The target is an alkyl hydroperoxide reductase subunit C/thiol specific antioxidant domain-containing protein from unclassified Gemmatimonadota.

Target sequence: MRGKASAVARRGAVLPGFMLPAIDGSSVSLESYRGRTNLVVVFAGDKMDESAVAVLLEELVARREEFTLEAAQVLVAVTSRPAAVPQRGRWAFPVLVDDGAHIHRNVGATDAAGRPAPAVFVTDRFREIYAAYLSGQGSALPGAKEILEWLVFINIQCPECGVPEWPT

Starting minibinder sequence: NEFEPDMTPEERAEYARLSAEYEAYLDANPPGASSRRYRRRRLSIIWNRMQELLRRVYRRRLARR

The predicted pose of the binder on its target:
């Protein structure tokens, strides 16, 4: 059982930007968050109703306040519109439609056959990847607690990034 | 800000000042598409101060529940 993300192998990489329609009819671009929020991007494929993904999404909703505290925007990308359309206000986060699975494939949210598979990315406000959980590659999906621990780590580092150089 | 009701007047003023400074710096120094160098010392200093303030406010909110 793999419980740990491949975060070390992926650290330093940047999550590609994209623009996708949300199920509420709006358009969401990752560029609008750049510099302003950390990101938690859940690629659900067509498995939004599968127990592991559904449990995670429920945890994200239940702990919304903590994600706000850590300045994180949660985004969910699906490859097909969910059978039940969530009521406005039920979700604390946008649900995006990746028709044709182009973004899923581009970020590696796929199985060995190249089909969309659930994945979770945790990035800082400039989309640097700190954690990647790729269920199509054998990693278990994280719970909200583990994701929040990454976000806390992101927000309290890095002395070299925030400390004036000496002497200057 | 969602946590503003839990801030003291001094914390609101400080957060507003930090937020304005952050946004002004970001507007004057737009990030490159994938540049990690945009995490310049100044932006990170302001960000960390805002986050420290928010954590303090959030702990107070939890203590009141």
């Amino acid at each position: 059982m793999r419980g740990k993300a491949s975060a070390v192998a992926r650290r330093g990489a940047v999550l590609p930007g994209f623009m996708l329609p949300a199920i509420d009819g709006s358009s969401v671009s990752l560029e609008s968050y750049r510099g302003r929020t950390n990101l938690v991007v859940v690629f659900a494929g067509d498995k939004m109703d599968e127990s592991a993904v559904a449990v995670l999404l429920e945890e994200l909703v239940a702990r919304r306040e903590e994600f706000t505290l850590e300045a994180a925007q949660v985004l969910v990308a699906v490859t097909s519109r969910p059978a039940a359309v969530p009521q406005r206000g039920r979700w604390a986060f946008p649900v995006l439609v990746d028709d044709g699975a182009h973004i899923h494939r581009n970020v590696g949210a796929t199985d060995a056959a190249g089909r969309p598979a659930p994945a979770v990315f945790v990035t800082d406000r400039f989309r640097e990847i700190y954690a990647a959980y790729l269920s199509g590659q054998g990693s278990a999906l994280p719970g909200a607690k583990e994701i929040l621990e990454w976000l806390v780590f992101i927000n309290i580092q890095c002395p070299e990034c925030g400390v004036p150089e000496w002497p200057t | 800000n969602e946590f503003e009701p839990d801030m003291t007047p001094e914390e609101r003023a400080e957060y507003a000042r930090l937020s304005a400074e952050y946004e002004a710096y970001l507007d004057a120094n737009p990030p490159g598409a994938s540049s990690r160098r945009y995490r310049r010392r100044r932006l990170s200093i302001i960000w960390n101060r805002m986050q420290e303030l928010l954590r303090r406010v959030y702990r107070r909110r939890l203590a009141r529940r």

All structures and effects described here are computed, not measured experimentally.

## Variant 1: Y58Q

Y58, in the binder's second helix, rests against target E65 and L69. Swapping it for glutamine is predicted to impair binding severely. No reliable pose emerges, but glutamine probably cannot replace the ring's broad packing surface. The starting design remains the parent, the best design so far.

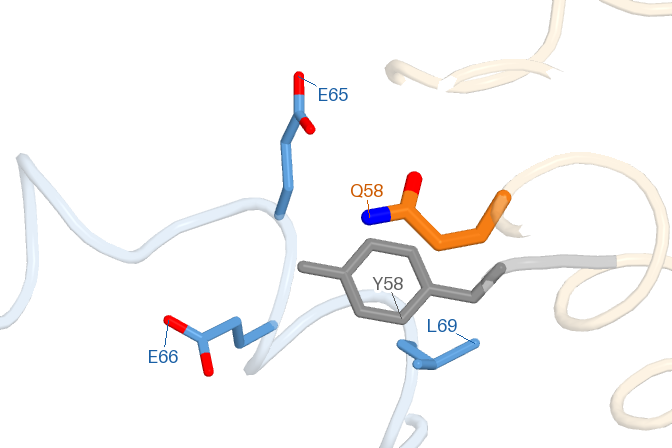
Y58Q with target E65, E66 and L69; the old side chain is gray, the new one orange and target residues blue. Throughout, dashed lines are the polar contacts of just the one model drawn; the description keeps to bonds found in a majority of the models.

## Variant 2: F3V

Valine replaces F3, which lies in the binder's opening loop and covers target T68 and L69. Computed binding drops sharply, and F3 stays. The variant's placement is uncertain; a short, branched side chain may fail to span both residues.

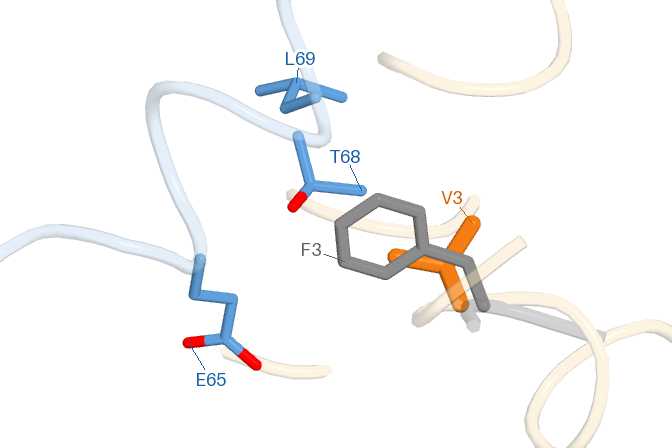
F3V overlaid on the parent's pose, with target E65, T68 and L69.

## Variant 3: L26Y and R39L

Binder L26, in the first helix, sits against target G35 and R36, while binder R39, in the second, only grazes target F126. Together the swaps are predicted to weaken binding, and both are dropped. No dependable pose results. Tyrosine may be too bulky here, but the two effects cannot be separated.

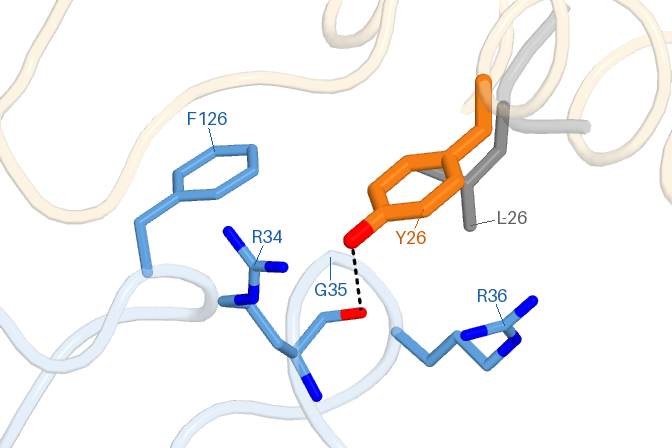
L26Y with target R34, G35, R36 and F126.

## Variant 4: R55N

R55, in the binder's second helix, forms a salt bridge with target E70. With asparagine, the modelled interaction gets much weaker, so R55 stays. The new contacts are uncertain, but a short, neutral side chain cannot preserve the charge pair, a likely cause.

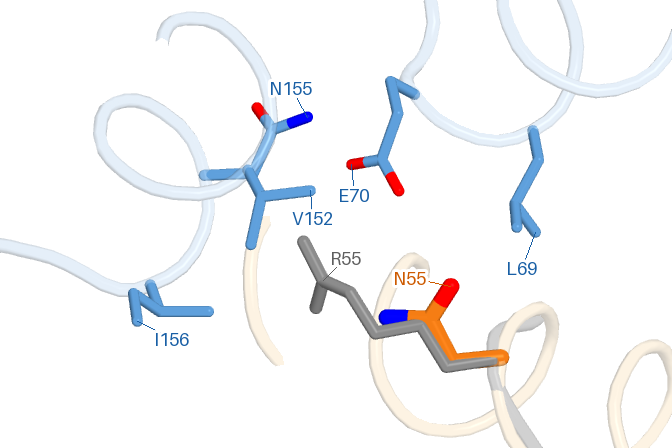
R55N overlaid on the parent's pose, with target L69, E70, V152, N155 and I156.

## Variant 5: F3G

This swap removes the side chain of binder F3, which lies on target T68 and L69. The predicted effect is strongly negative, and the parent stands. The model cannot place this variant reliably. Glycine may loosen the loop, but loss of the ring would explain both this result and valine's.

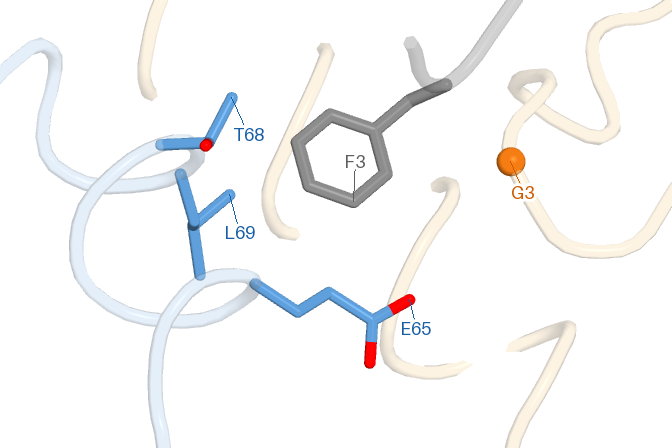
F3G overlaid on the parent's pose, with target E65, T68 and L69.

## Variant 6: E52A

E52, in the binder's second helix, has no lasting contact with the target. Alanine is predicted to improve binding, and E52A joins the parent. A52 makes no steady contact either, but neighbouring Q51 gains a hydrogen bond to the backbone of target L69. Alanine favors helices and may help this segment settle into place.

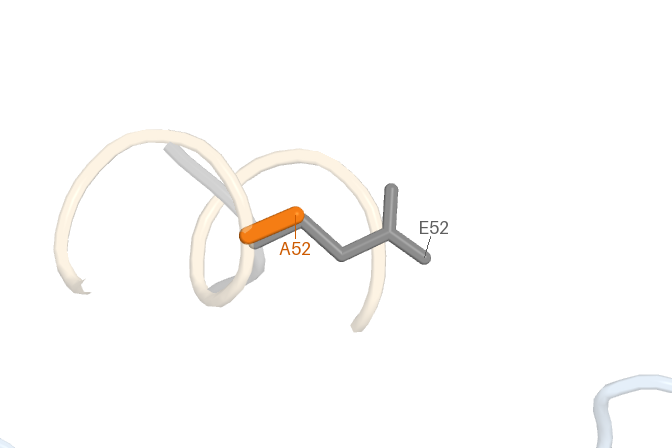
E52A, with no target residue close enough to draw.

## Variant 7: L26F

Phenylalanine takes the place of binder L26 against target G35 and R36. Computed binding goes down, so leucine is retained. The ring touches the same two residues, so contacts alone do not explain the loss; its larger, flatter shape may fit less well.

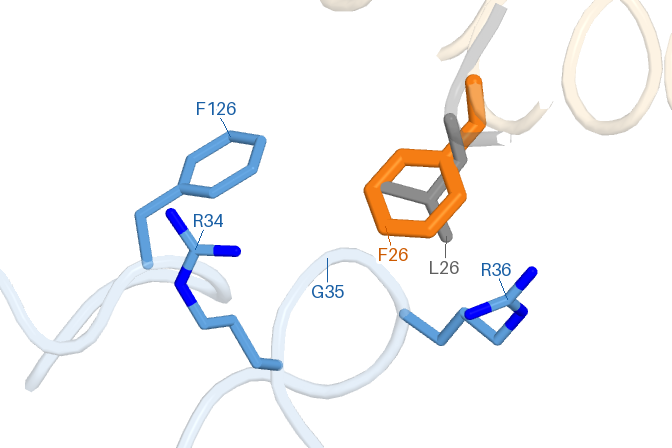
L26F with target R34, G35, R36 and F126.

## Variant 8: S35A

S35, early in the binder's second helix, has no regular partner on the target. Alanine leaves predicted binding about the same and is not adopted. It finds no partner either, and the serine hydroxyl appears to matter little.

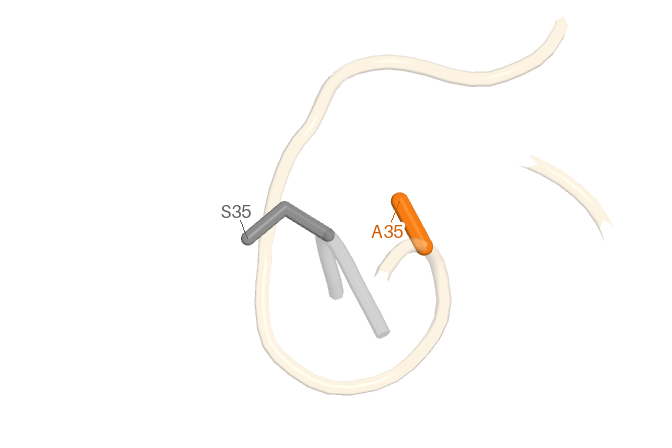
S35A, with the parent overlaid on the new pose and no target residue near enough to draw.

## Variant 9: R65A

The binder's terminal residue, R65, makes a salt bridge with target E65. Trimming it to alanine is predicted to weaken binding greatly, and R65 stays. No trustworthy pose is found, but the result suggests that this charge pair matters even at the chain's end.

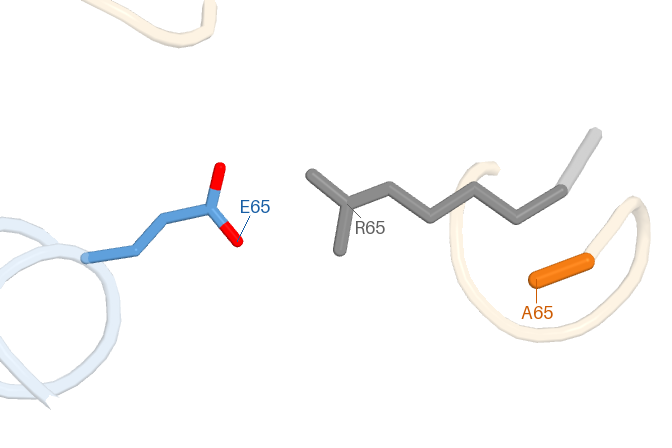
R65A with target E65.

## Variant 10: L26A and R37L

Binder L26 meets target G35 and R36, whereas R37, in the binder's second helix, makes no persistent contact. The modelled interaction becomes far weaker, and neither swap is kept. The pose is unresolved. Alanine may leave a gap where leucine packed, though R37L could also contribute.

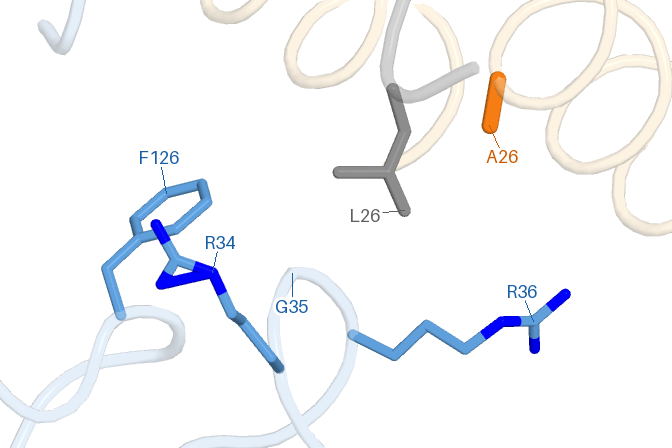
L26A with target R34, G35, R36 and F126.

## Variant 11: E2R

In the binder's opening loop, E2 forms a salt bridge with target R64, touches target T68 and lies near the like charge of target E65. Reversing its charge has a negative predicted effect, so E2 remains. R2 keeps only the T68 contact. Losing the bridge probably costs more than relieving the repulsion gains.

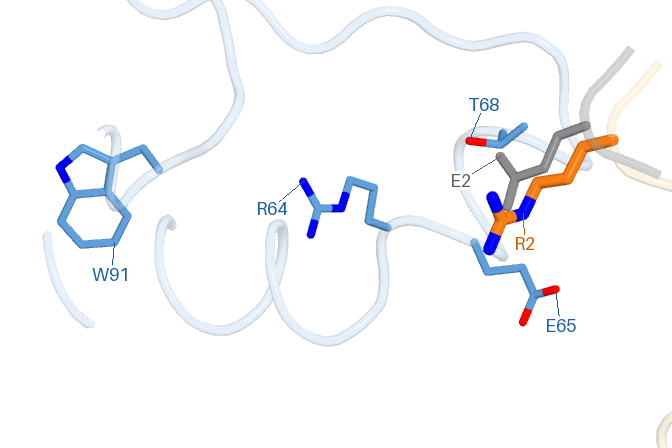
E2R with target R64, E65, T68 and W91.

## Variant 12: M50R

M50, in the binder's second helix, does not consistently touch the target. With arginine, computed binding goes up, and M50R is carried forward with E52A. R50 has no steady partner, but binder Y58 gains a hydrogen bond to target E65. The benefit seems indirect, perhaps through a small shift in how the helix sits.

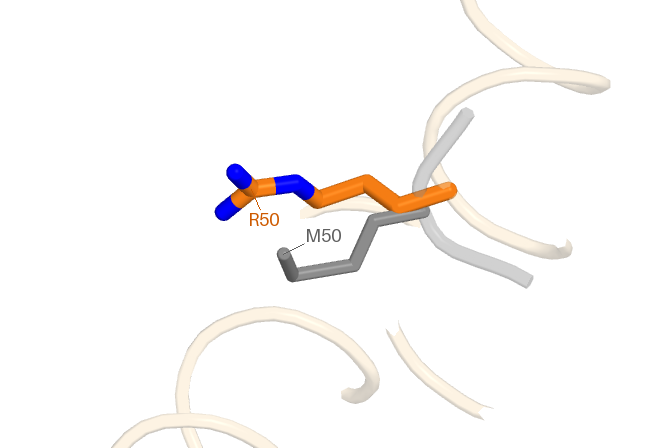
M50R, with no target residue close enough to draw.

## Variant 13: L26V

This swap shortens binder L26, which lies against target G35 and R36. It is predicted to impair binding heavily and is discarded. V26 loses steady contact with the target.

Elsewhere, binder E2 gains a hydrogen bond to target T68, and binder R55 packs against target L69. Binder R40 trades its proximity to target R34 for a salt bridge with target D124. Meanwhile, binder F3 leaves target E65, and binder N48 loses its hydrogen bond to the backbone of target Q157. Valine probably lacks the reach, and the scattered gains apparently cannot compensate.

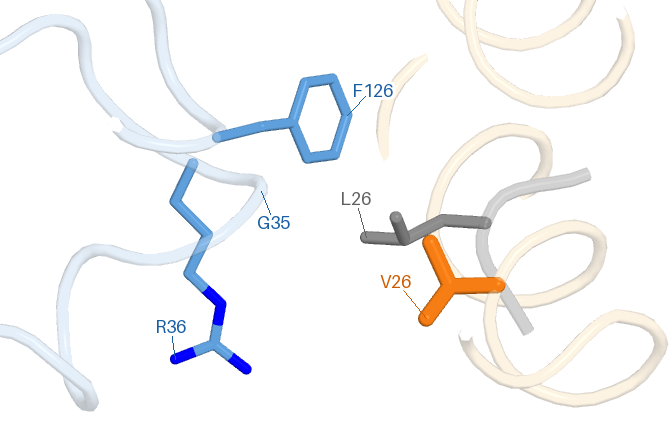
L26V with target G35, R36 and F126.

## Variant 14: R55N

Binder R55, paired with target E70, becomes asparagine again, now alongside E52A and M50R. Computed binding falls steeply, and the parent is unchanged. Once more there is no reliable pose. The same result in two backgrounds supports the importance of the salt bridge.

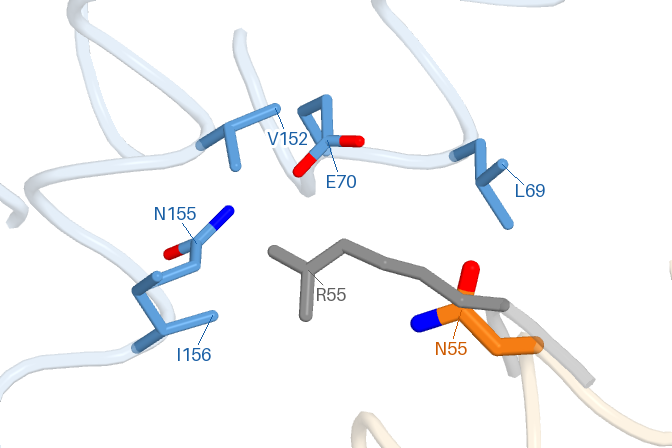
R55N with target L69, E70, V152, N155 and I156.

## Variant 15: A33E

A33 sits at the start of the binder's second helix without a stable target contact. Glutamate is predicted to strengthen binding, so A33E enters the parent. E33 has no stable contact itself, but binder P31 now rests on target F126, and binder R40 is no longer near the like charge of target R34. An acidic residue may help balance this arginine-rich stretch or stabilize the helix's first turn.

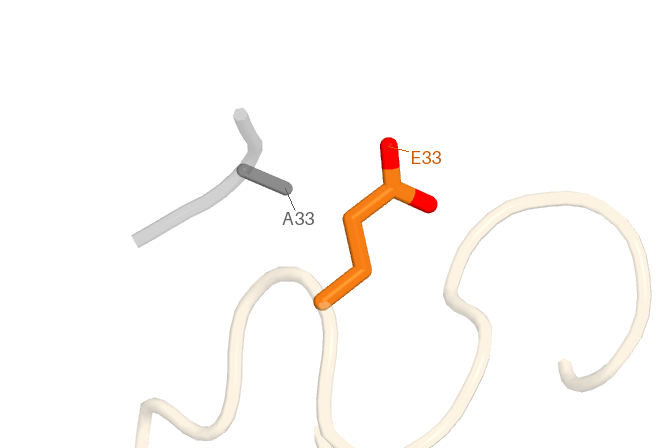
A33E, with the parent overlaid on the new pose and no target residue near enough to draw.

## Variant 16: S35A

Binder S35, still without a regular target partner, becomes alanine in the updated parent. The modelled interaction is essentially unchanged, and serine stays. This time A35 lies against target F126, a reminder that an added contact need not bring a predicted gain.

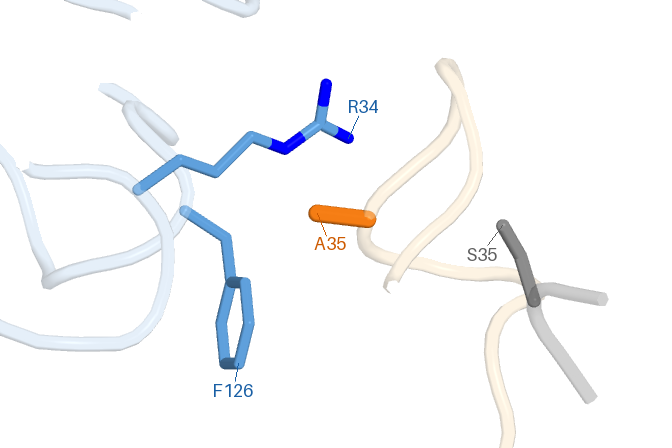
S35A with target R34 and F126, the parent overlaid on the new pose.

## Variant 17: D27N and S35A

D27, in the binder's first helix, forms a salt bridge with target R36, while binder S35 has no lasting contact. The predicted effect of the pair is positive, and both swaps are kept. N27 only brushes target R36, A35 has no steady contact, and binder P31 leaves target F126, so the contacts do not explain the gain. S35A alone is neutral in this parent, which points to D27N or to the combination.

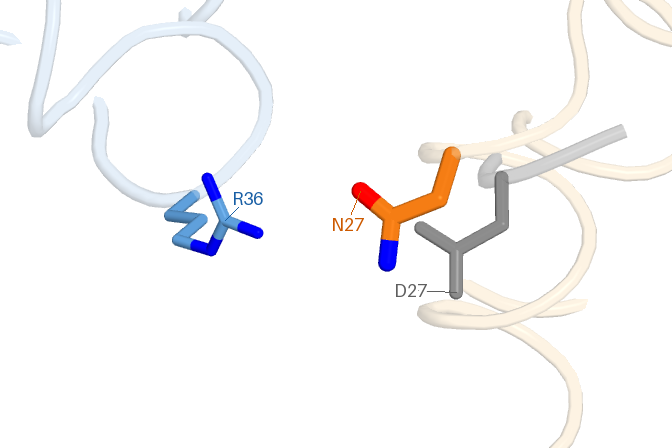
D27N with target R36.

## The resulting design

Variant 17 is the best overall, carrying D27N, A33E, S35A, M50R and E52A. Its computed binding is far stronger than the starting design's, and its interface is modelled with confidence.

Final sequence: NEFEPDMTPEERAEYARLSAEYEAYLNANPPGESARRYRRRRLSIIWNRRQALLRRVYRRRLARR

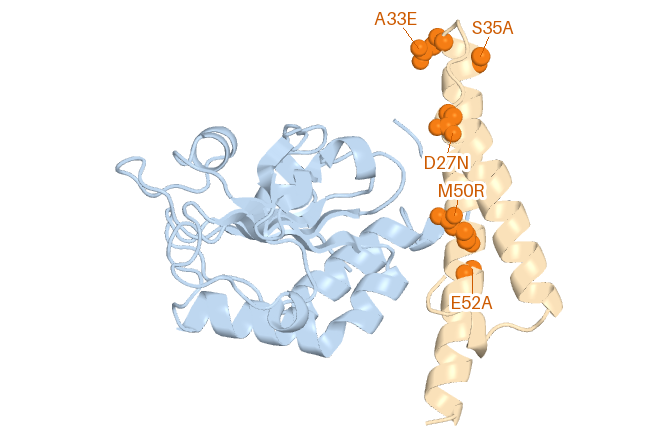
The final complex, with the target pale blue, the binder pale orange and side chains that differ from the start as orange spheres.

## What this target wants

The predictions favor aromatic side chains at binder positions 3 and 58, covering the target helix around E65, T68 and L69. They also favor arginines at binder positions 55 and 65, facing target E70 and E65, and glutamate over arginine at position 2. Against target G35 and R36, binder L26 fares better than either phenylalanine or valine.

Other modelled contacts go untested. Binder W47 packs against target R36, A71 and R125 and hydrogen bonds to target N155. Binder Y22 hydrogen bonds to target G35 and R125, and binder Q51 to target L69. Binder E23 and R61 form salt bridges with target R36 and E65, respectively.

Predicted gains come mostly from positions with no steady target contact. The predictions therefore favor tuning charge and helix preference there, while avoiding smaller residues at binder F3 and Y58, resizing L26, or neutralizing R55 and R65.